# Side-chain recognition of a Rathayibacter IclR-type domain by a minibinder

The target was an HTH iclR-type domain-containing protein from Rathayibacter: MRVPKFAAPSQDRDWDDDAEAARQAFAVPARLAVLLMLRDAGEPILRTQIMESTGLNADTVHRTLTFLEGLGIVEANLPRAMWPGRSVMWRVNHDRYQAVLDAFMRRIT

The starting design was a minibinder of 63 residues: MTEEERRERRLRRTLRELGRPELADLVLRHLREFFPGPAALTAAIALVDGLFYQRLMRARAAQ

The site was a largely hydrophobic, helical surface. Target residues Phe26, Ala27, Leu32 and Leu36 formed one part, and Leu101, Phe104, Met105 and Ile108 another, accompanied by Arg23, Arg107 and the chain-terminal Thr109. The binder's second helix lay against the end of the target chain, its loop residue Phe35 touched both parts, and its third helix supplied a row of nonpolar side chains.

Every structure and binding outcome described here was computed, and none was measured. Each variant was built on the best design so far, the incumbent, and compared with it. All substitutions were in the binder.

1. Changing alanine 40 to glutamate and valine 48 to isoleucine was predicted to reduce binding. Ala40 had rested on target Ala27, whereas the glutamate only grazed Ala27 and Pro29. Ile48 kept target Met105 and Ile108 and added Phe104, but binder Leu51 lost Met105. Either a charge beside nonpolar residues or crowding along the third helix could have been responsible. The starting design remained the incumbent.

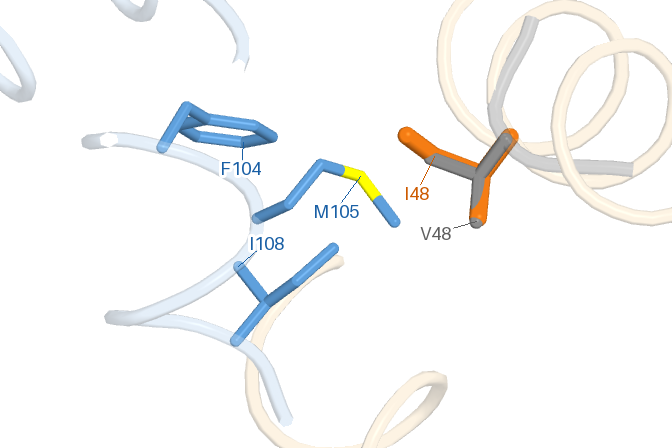
Valine 48 to isoleucine beside target Phe104, Met105 and Ile108, with the old side chain in gray, the new one in orange and target residues in blue. Here and below, any dashes link polar atoms that lie close in one sampled model; a bond that most other predictions lack is treated as absent in the text.

2. The computed consequence of histidine 30 to leucine and arginine 55 to serine was greatly weakened binding. His30 had lain against target Ile108 and hydrogen-bonded to its backbone, while Arg55 only brushed target Met105. The variant could not be placed reliably. Leucine's inability to form that hydrogen bond was a plausible cause, although the two substitutions were not separated.

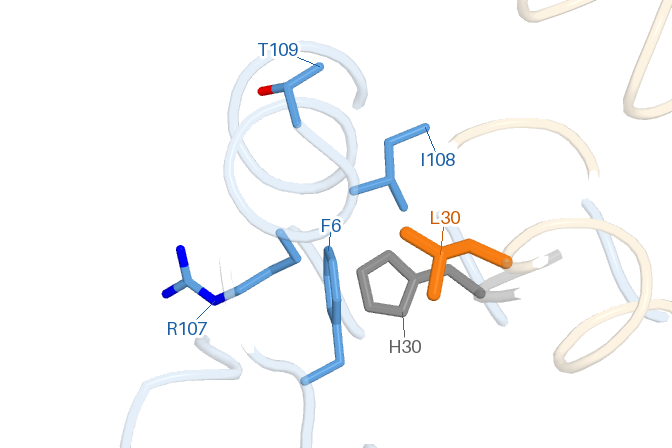
Histidine 30 to leucine, with target Phe6, Arg107, Ile108 and Thr109.

3. With alanine 39 changed to leucine and leucine 47 to isoleucine, the binder was predicted to fall far short of the incumbent. Leu47 had nestled among target Phe26, Leu32 and Leu36, and Ala39 had scarcely reached target Pro29. No dependable binding mode emerged. Branching nearer the backbone at position 47, or extra bulk at 39, may have spoiled the fit.

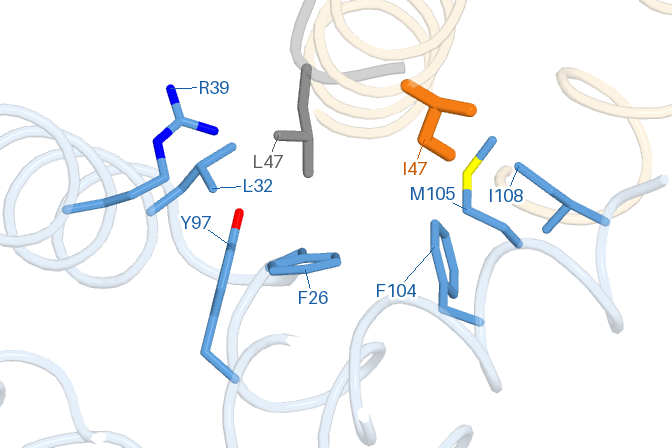
Leucine 47 to isoleucine, overlaid on the earlier design's pose, with target residues including Phe26, Leu32 and Phe104.

4. For alanine 43 to methionine with arginine 55 to tryptophan, the prediction was sharply reduced binding. The original residues had made only glancing contact with target Leu32 and Met105, respectively. The variant's position was too uncertain for contacts to explain the loss.

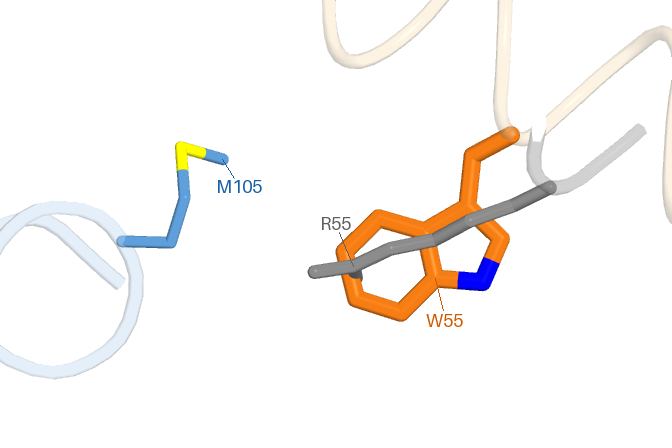
Arginine 55 to tryptophan, with target Met105.

5. The modelled result of valine 48 to arginine and leucine 51 to phenylalanine was much weaker binding. Val48 had met target Met105 and Ile108, and Leu51 had met target Leu101 and Met105. No trustworthy arrangement replaced these contacts. Burying a charge in so oily a patch would probably be costly, though the larger ring may have contributed.

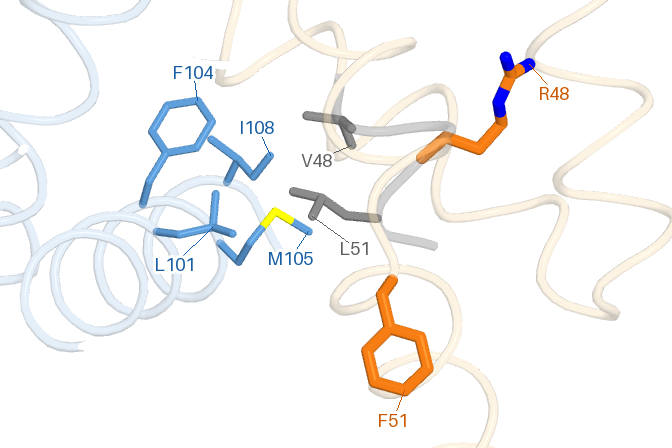
Valine 48 to arginine and leucine 51 to phenylalanine, overlaid on the earlier design's pose, with target Leu101, Phe104, Met105 and Ile108.

6. With leucine 26 changed to arginine, the binder was predicted to outperform the incumbent. The leucine, on the second helix, had simply leaned on target Thr109. Arginine kept that contact and added a hydrogen bond to the Thr109 backbone. A long, positively charged donor suits the exposed oxygens at a chain terminus, which probably explained the gain. This variant became the incumbent.

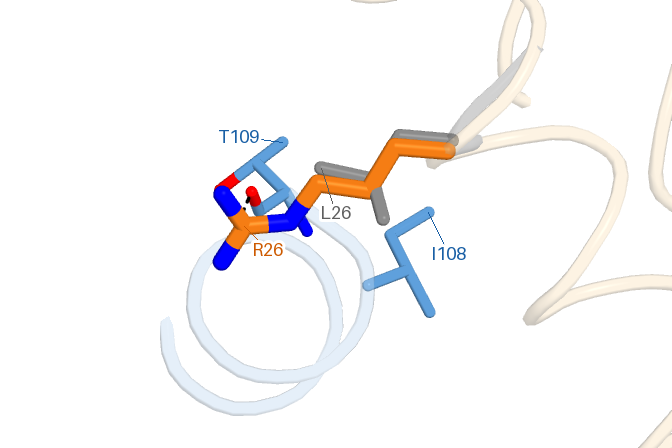
Leucine 26 to arginine, with target Ile108 and Thr109.

7. Changing phenylalanine 34 to leucine, leucine 47 to phenylalanine and leucine 51 to valine was predicted to enhance binding. Phe47 retained target Phe26, Leu32 and Leu36 and also reached Leu101, while Val51 still met target Leu101 and Met105. Leu34 kept target Arg23 but gave up Arg107 and Ile108, and binder Ala40 eased away from target Ala27. Fuller packing at position 47 may have outweighed these losses, but no substitution was tested alone. All three were carried forward.

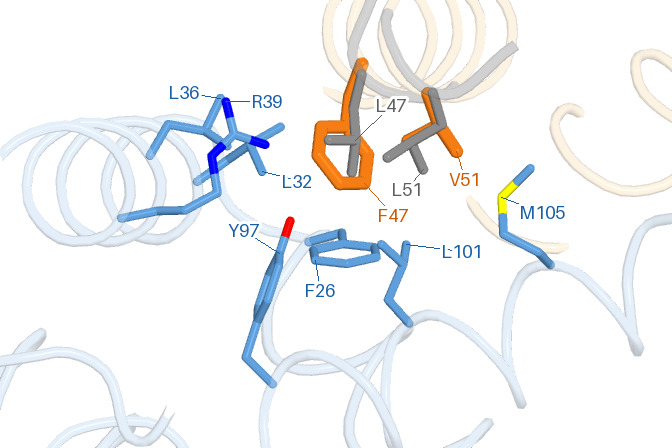
Leucine 47 to phenylalanine and leucine 51 to valine, with target residues including Phe26, Leu32, Leu36, Leu101 and Met105.

8. The computed consequence of phenylalanine 52 to valine was essentially preserved binding. The smaller side chain nearly lost touch with target Met105, but binder Arg55 settled against that methionine and binder Leu23 met target Thr109. The ring appeared dispensable, perhaps because these contacts compensated. The incumbent kept Phe52.

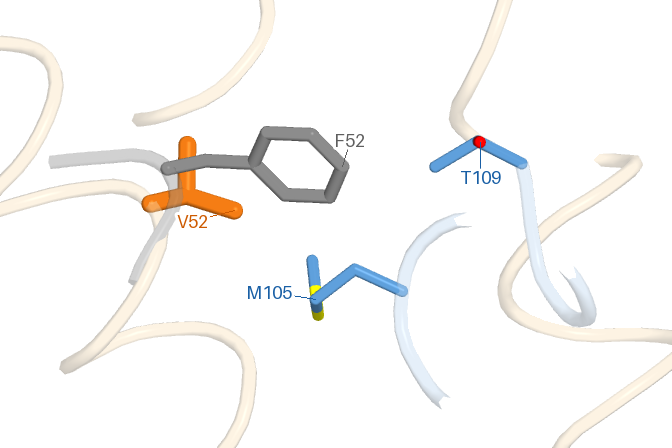
Phenylalanine 52 to valine, with target Met105 and Thr109.

9. With arginine 26 changed to glutamine, histidine 30 to valine and alanine 43 to valine, the binder was predicted to underperform the incumbent by a wide margin. Gln26 still hydrogen-bonded to target Thr109 but no longer lay against it. Val30 touched target Ile108 without histidine's bonds to the backbone of Arg107 and Ile108. Val43 pressed on target Pro29 and Leu32, while binder Val27 and Leu31 lost target Thr109 and Phe104, respectively. Together these changes suggested a loosened second helix.

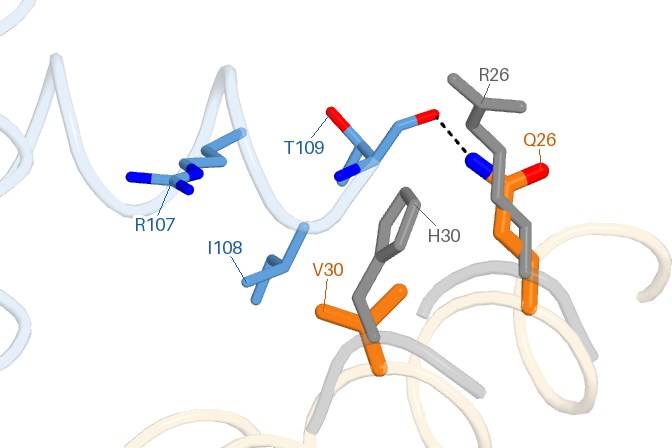
Histidine 30 to valine and arginine 26 to glutamine, with target Arg107, Ile108 and Thr109.

10. For alanine 40 to valine, the prediction was greatly reduced binding. Alanine had skimmed target Ala27 and Pro29. Valine sat more firmly on Ala27, and binder Val48 gained target Phe104, so the contacts did not explain the loss. Limited room or valine's lower helix propensity were possible causes.

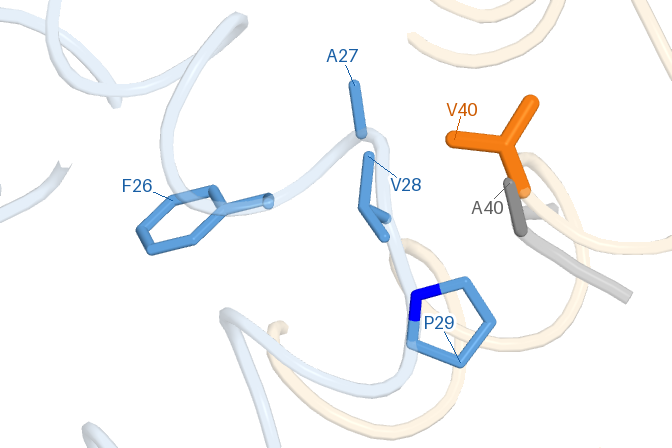
Alanine 40 to valine, with target Phe26, Ala27, Val28 and Pro29.

11. The modelled result of leucine 34 to valine, alanine 40 to threonine and phenylalanine 47 to glycine was severely weakened binding. Val34 kept target Arg23, Thr40 hydrogen-bonded to the backbone of target Ala27, and binder Val48 gained target Phe26. Glycine, however, hardly reached target Phe26 and Leu32 and lost Leu36 and Leu101. Binder His30 also lost its bond to target Arg107, and Leu31 its contact with target Phe104. The emptied hydrophobic pocket was a likely contributor, as was threonine's valine-like shape.

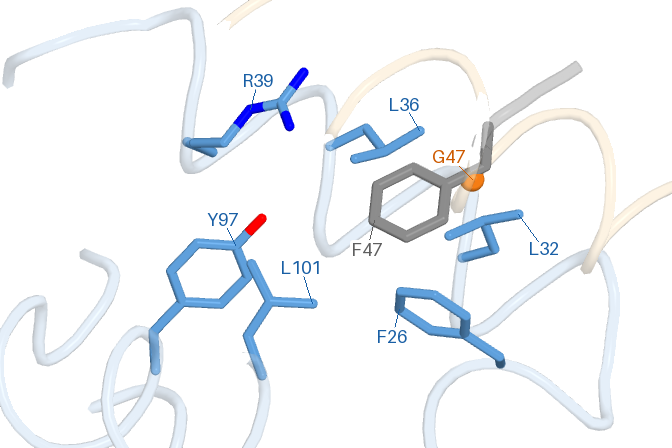
Phenylalanine 47 to glycine, with target residues including Phe26, Leu32, Leu36 and Leu101.

12. With alanine 43 changed to phenylalanine, valine 48 to threonine and arginine 55 to methionine, predicted binding fell far below the incumbent's. Position 43 exchanged a faint contact with target Leu32 for a fuller one with Pro29. Thr48 still met target Ile108, Met55 remained marginal at target Met105, and binder Val51 lost target Leu101. The ring may have displaced the third helix, or the hydroxyl may have been ill suited to its nonpolar surroundings.

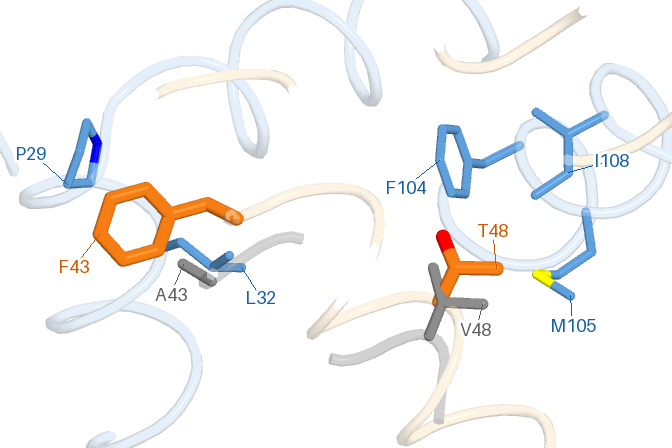
Valine 48 to threonine and alanine 43 to phenylalanine, with target Pro29, Leu32, Phe104, Met105 and Ile108.

13. Changing phenylalanine 35 to methionine and valine 51 to asparagine was predicted to reduce binding greatly. Phe35 had bridged target Arg23, Phe26, Ala27 and Phe104, and Val51 had covered target Leu101 and Met105. The new complex could not be modelled with confidence. Losing a rigid ring and placing an amide on a hydrophobic surface were both credible causes.

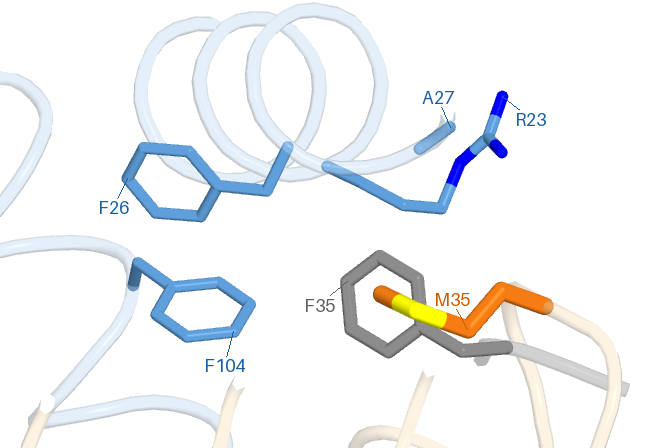
Phenylalanine 35 to methionine, overlaid on the earlier design's pose, with target Arg23, Phe26, Ala27 and Phe104.

14. The computed consequence of valine 27 to tyrosine was far weaker binding. Valine had fitted against target Ile108 and Thr109, and the variant had no well-defined placement. The aromatic ring was probably too large for the space between the second helix and the target.

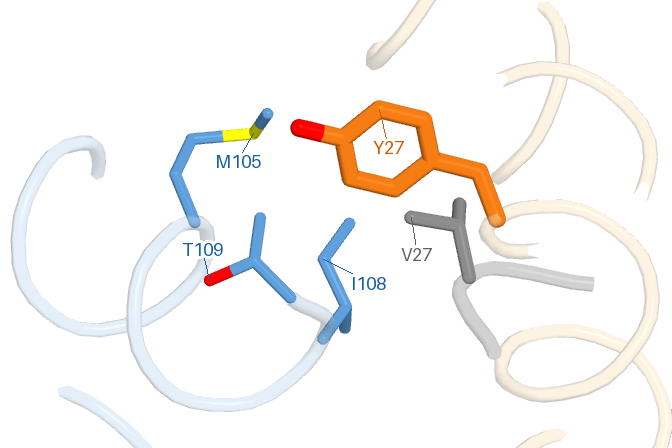
Valine 27 to tyrosine, with target Met105, Ile108 and Thr109.

15. With leucine 34 changed to phenylalanine, alanine 40 to glutamate and phenylalanine 47 to asparagine, the binder was predicted to trail the incumbent badly. Phe34 added target Trp15, Arg107 and Ile108 to the Arg23 contact, and Glu40 lay on target Ala27. Asn47 still met target Phe26 and Leu32 and hydrogen-bonded to the Phe26 backbone, but lost Leu36 and Leu101. The new contacts apparently could not offset a poorly filled pocket, the glutamate, or both.

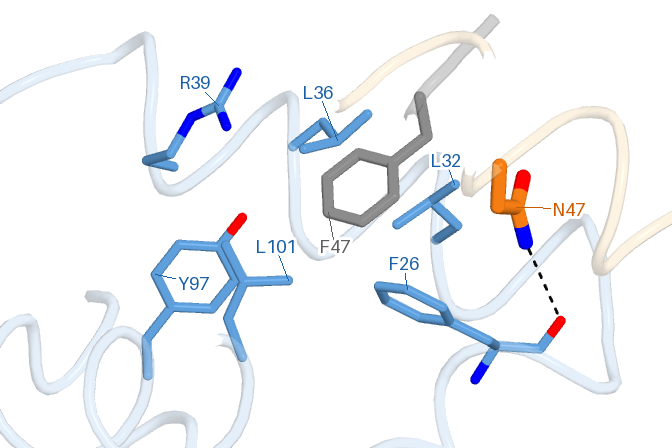
Phenylalanine 47 to asparagine, with target residues including Phe26, Leu32, Leu36 and Leu101.

16. For valine 27 to isoleucine with histidine 30 to arginine, the prediction was little change in binding. Ile27 kept target Ile108 and Thr109. Arg30 still lay on target Ile108 and bonded to the Arg107 backbone, although the bond to Ile108 disappeared. Both substitutions seemed to conserve the essential chemistry, an aliphatic contact and a hydrogen-bond donor. Neither was carried forward.

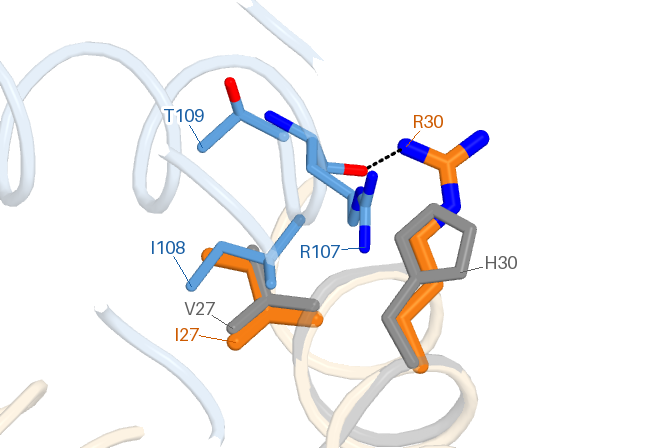
Histidine 30 to arginine and valine 27 to isoleucine, with target Arg107, Ile108 and Thr109.

17. The modelled result of leucine 34 to tyrosine and alanine 44 to asparagine was strengthened binding. Leucine had touched only target Arg23, whereas tyrosine also spread over Phe104, Arg107 and Ile108. Ala44 had lacked a consistent partner, but asparagine hydrogen-bonded to the backbone of target Phe26. Binder Phe52 gained target Thr109, while His30 lost its bond to target Arg107 and Leu31 its contact with target Ile108. The broad ring, the new bond or both could have supplied the gain. This variant became the incumbent.

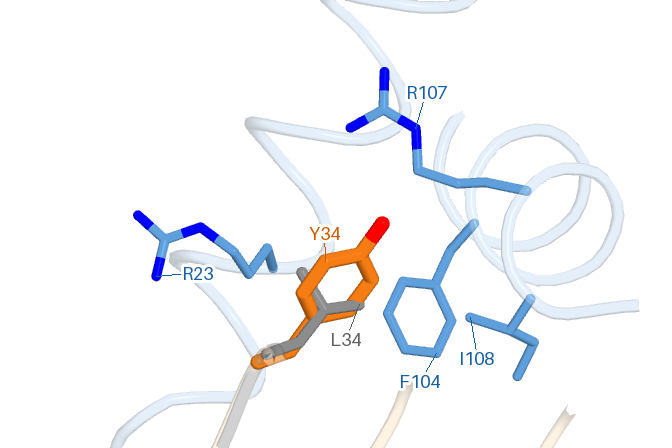
Leucine 34 to tyrosine, with target Arg23, Phe104, Arg107 and Ile108.

18. With its leucine 23 changed to arginine, the binder was predicted roughly to match the incumbent. Either side chain rested on target Thr109 from the second helix. Unlike the arginine at binder position 26, this one added no hydrogen bond, which may explain the neutral result. Leu23 was retained.

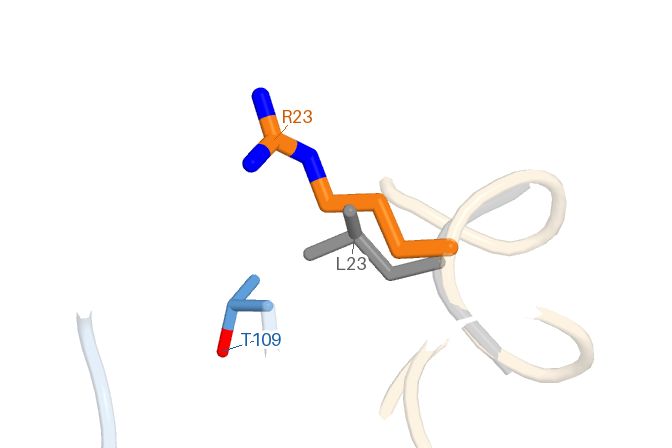
Leucine 23 to arginine, with target Thr109.

The best design was variant 17, which was predicted to bind far better than the start. It carried leucine 26 to arginine, phenylalanine 34 to tyrosine (by way of leucine), alanine 44 to asparagine, leucine 47 to phenylalanine and leucine 51 to valine.

Its sequence was: MTEEERRERRLRRTLRELGRPELADRVLRHLREYFPGPAALTANIAFVDGVFYQRLMRARAAQ

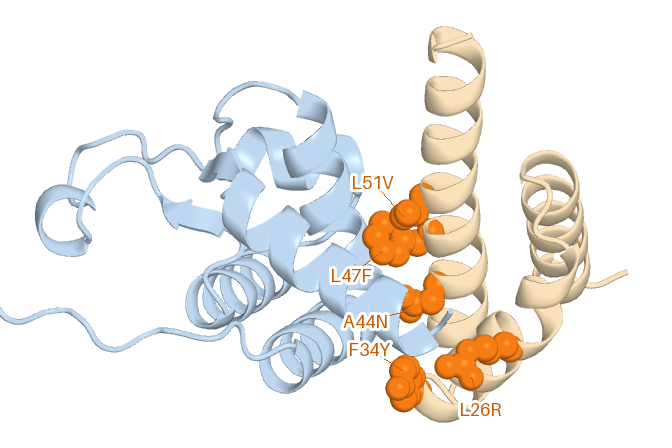
The whole final complex, with the target in pale blue, the binder in pale orange and side chains that differ from the start as orange spheres.

The predictions favored a closely fitted hydrophobic centre. Binder Phe47 lay among target Phe26, Leu32, Leu36 and Leu101, and binder Phe35 bridged target Phe26 and Phe104. Compact valines at 48 and 51 covered the surface around target Met105, while valine or isoleucine at 27 met target Ile108 and Thr109. Tyr34 extended this packing toward target Arg23 and Arg107, although its benefit was seen only together with Asn44.

Around that centre, the predictions favored side chains that hydrogen-bond to the target's backbone: arginine at 26 for Thr109, histidine or arginine at 30 for Arg107 or Ile108, and asparagine at 44 for Phe26. Binder positions 23 and 52 tolerated the changes tried. The clearest things to avoid were tyrosine at 27 and valine at 40, each strongly disfavored alone. Combined substitutions argued less directly against other replacements of Ala40, enlargement of Ala43, nonpolar residues at 30, loss of the ring at 35, glycine at 47, and polar or charged side chains at 47, 48 and 51.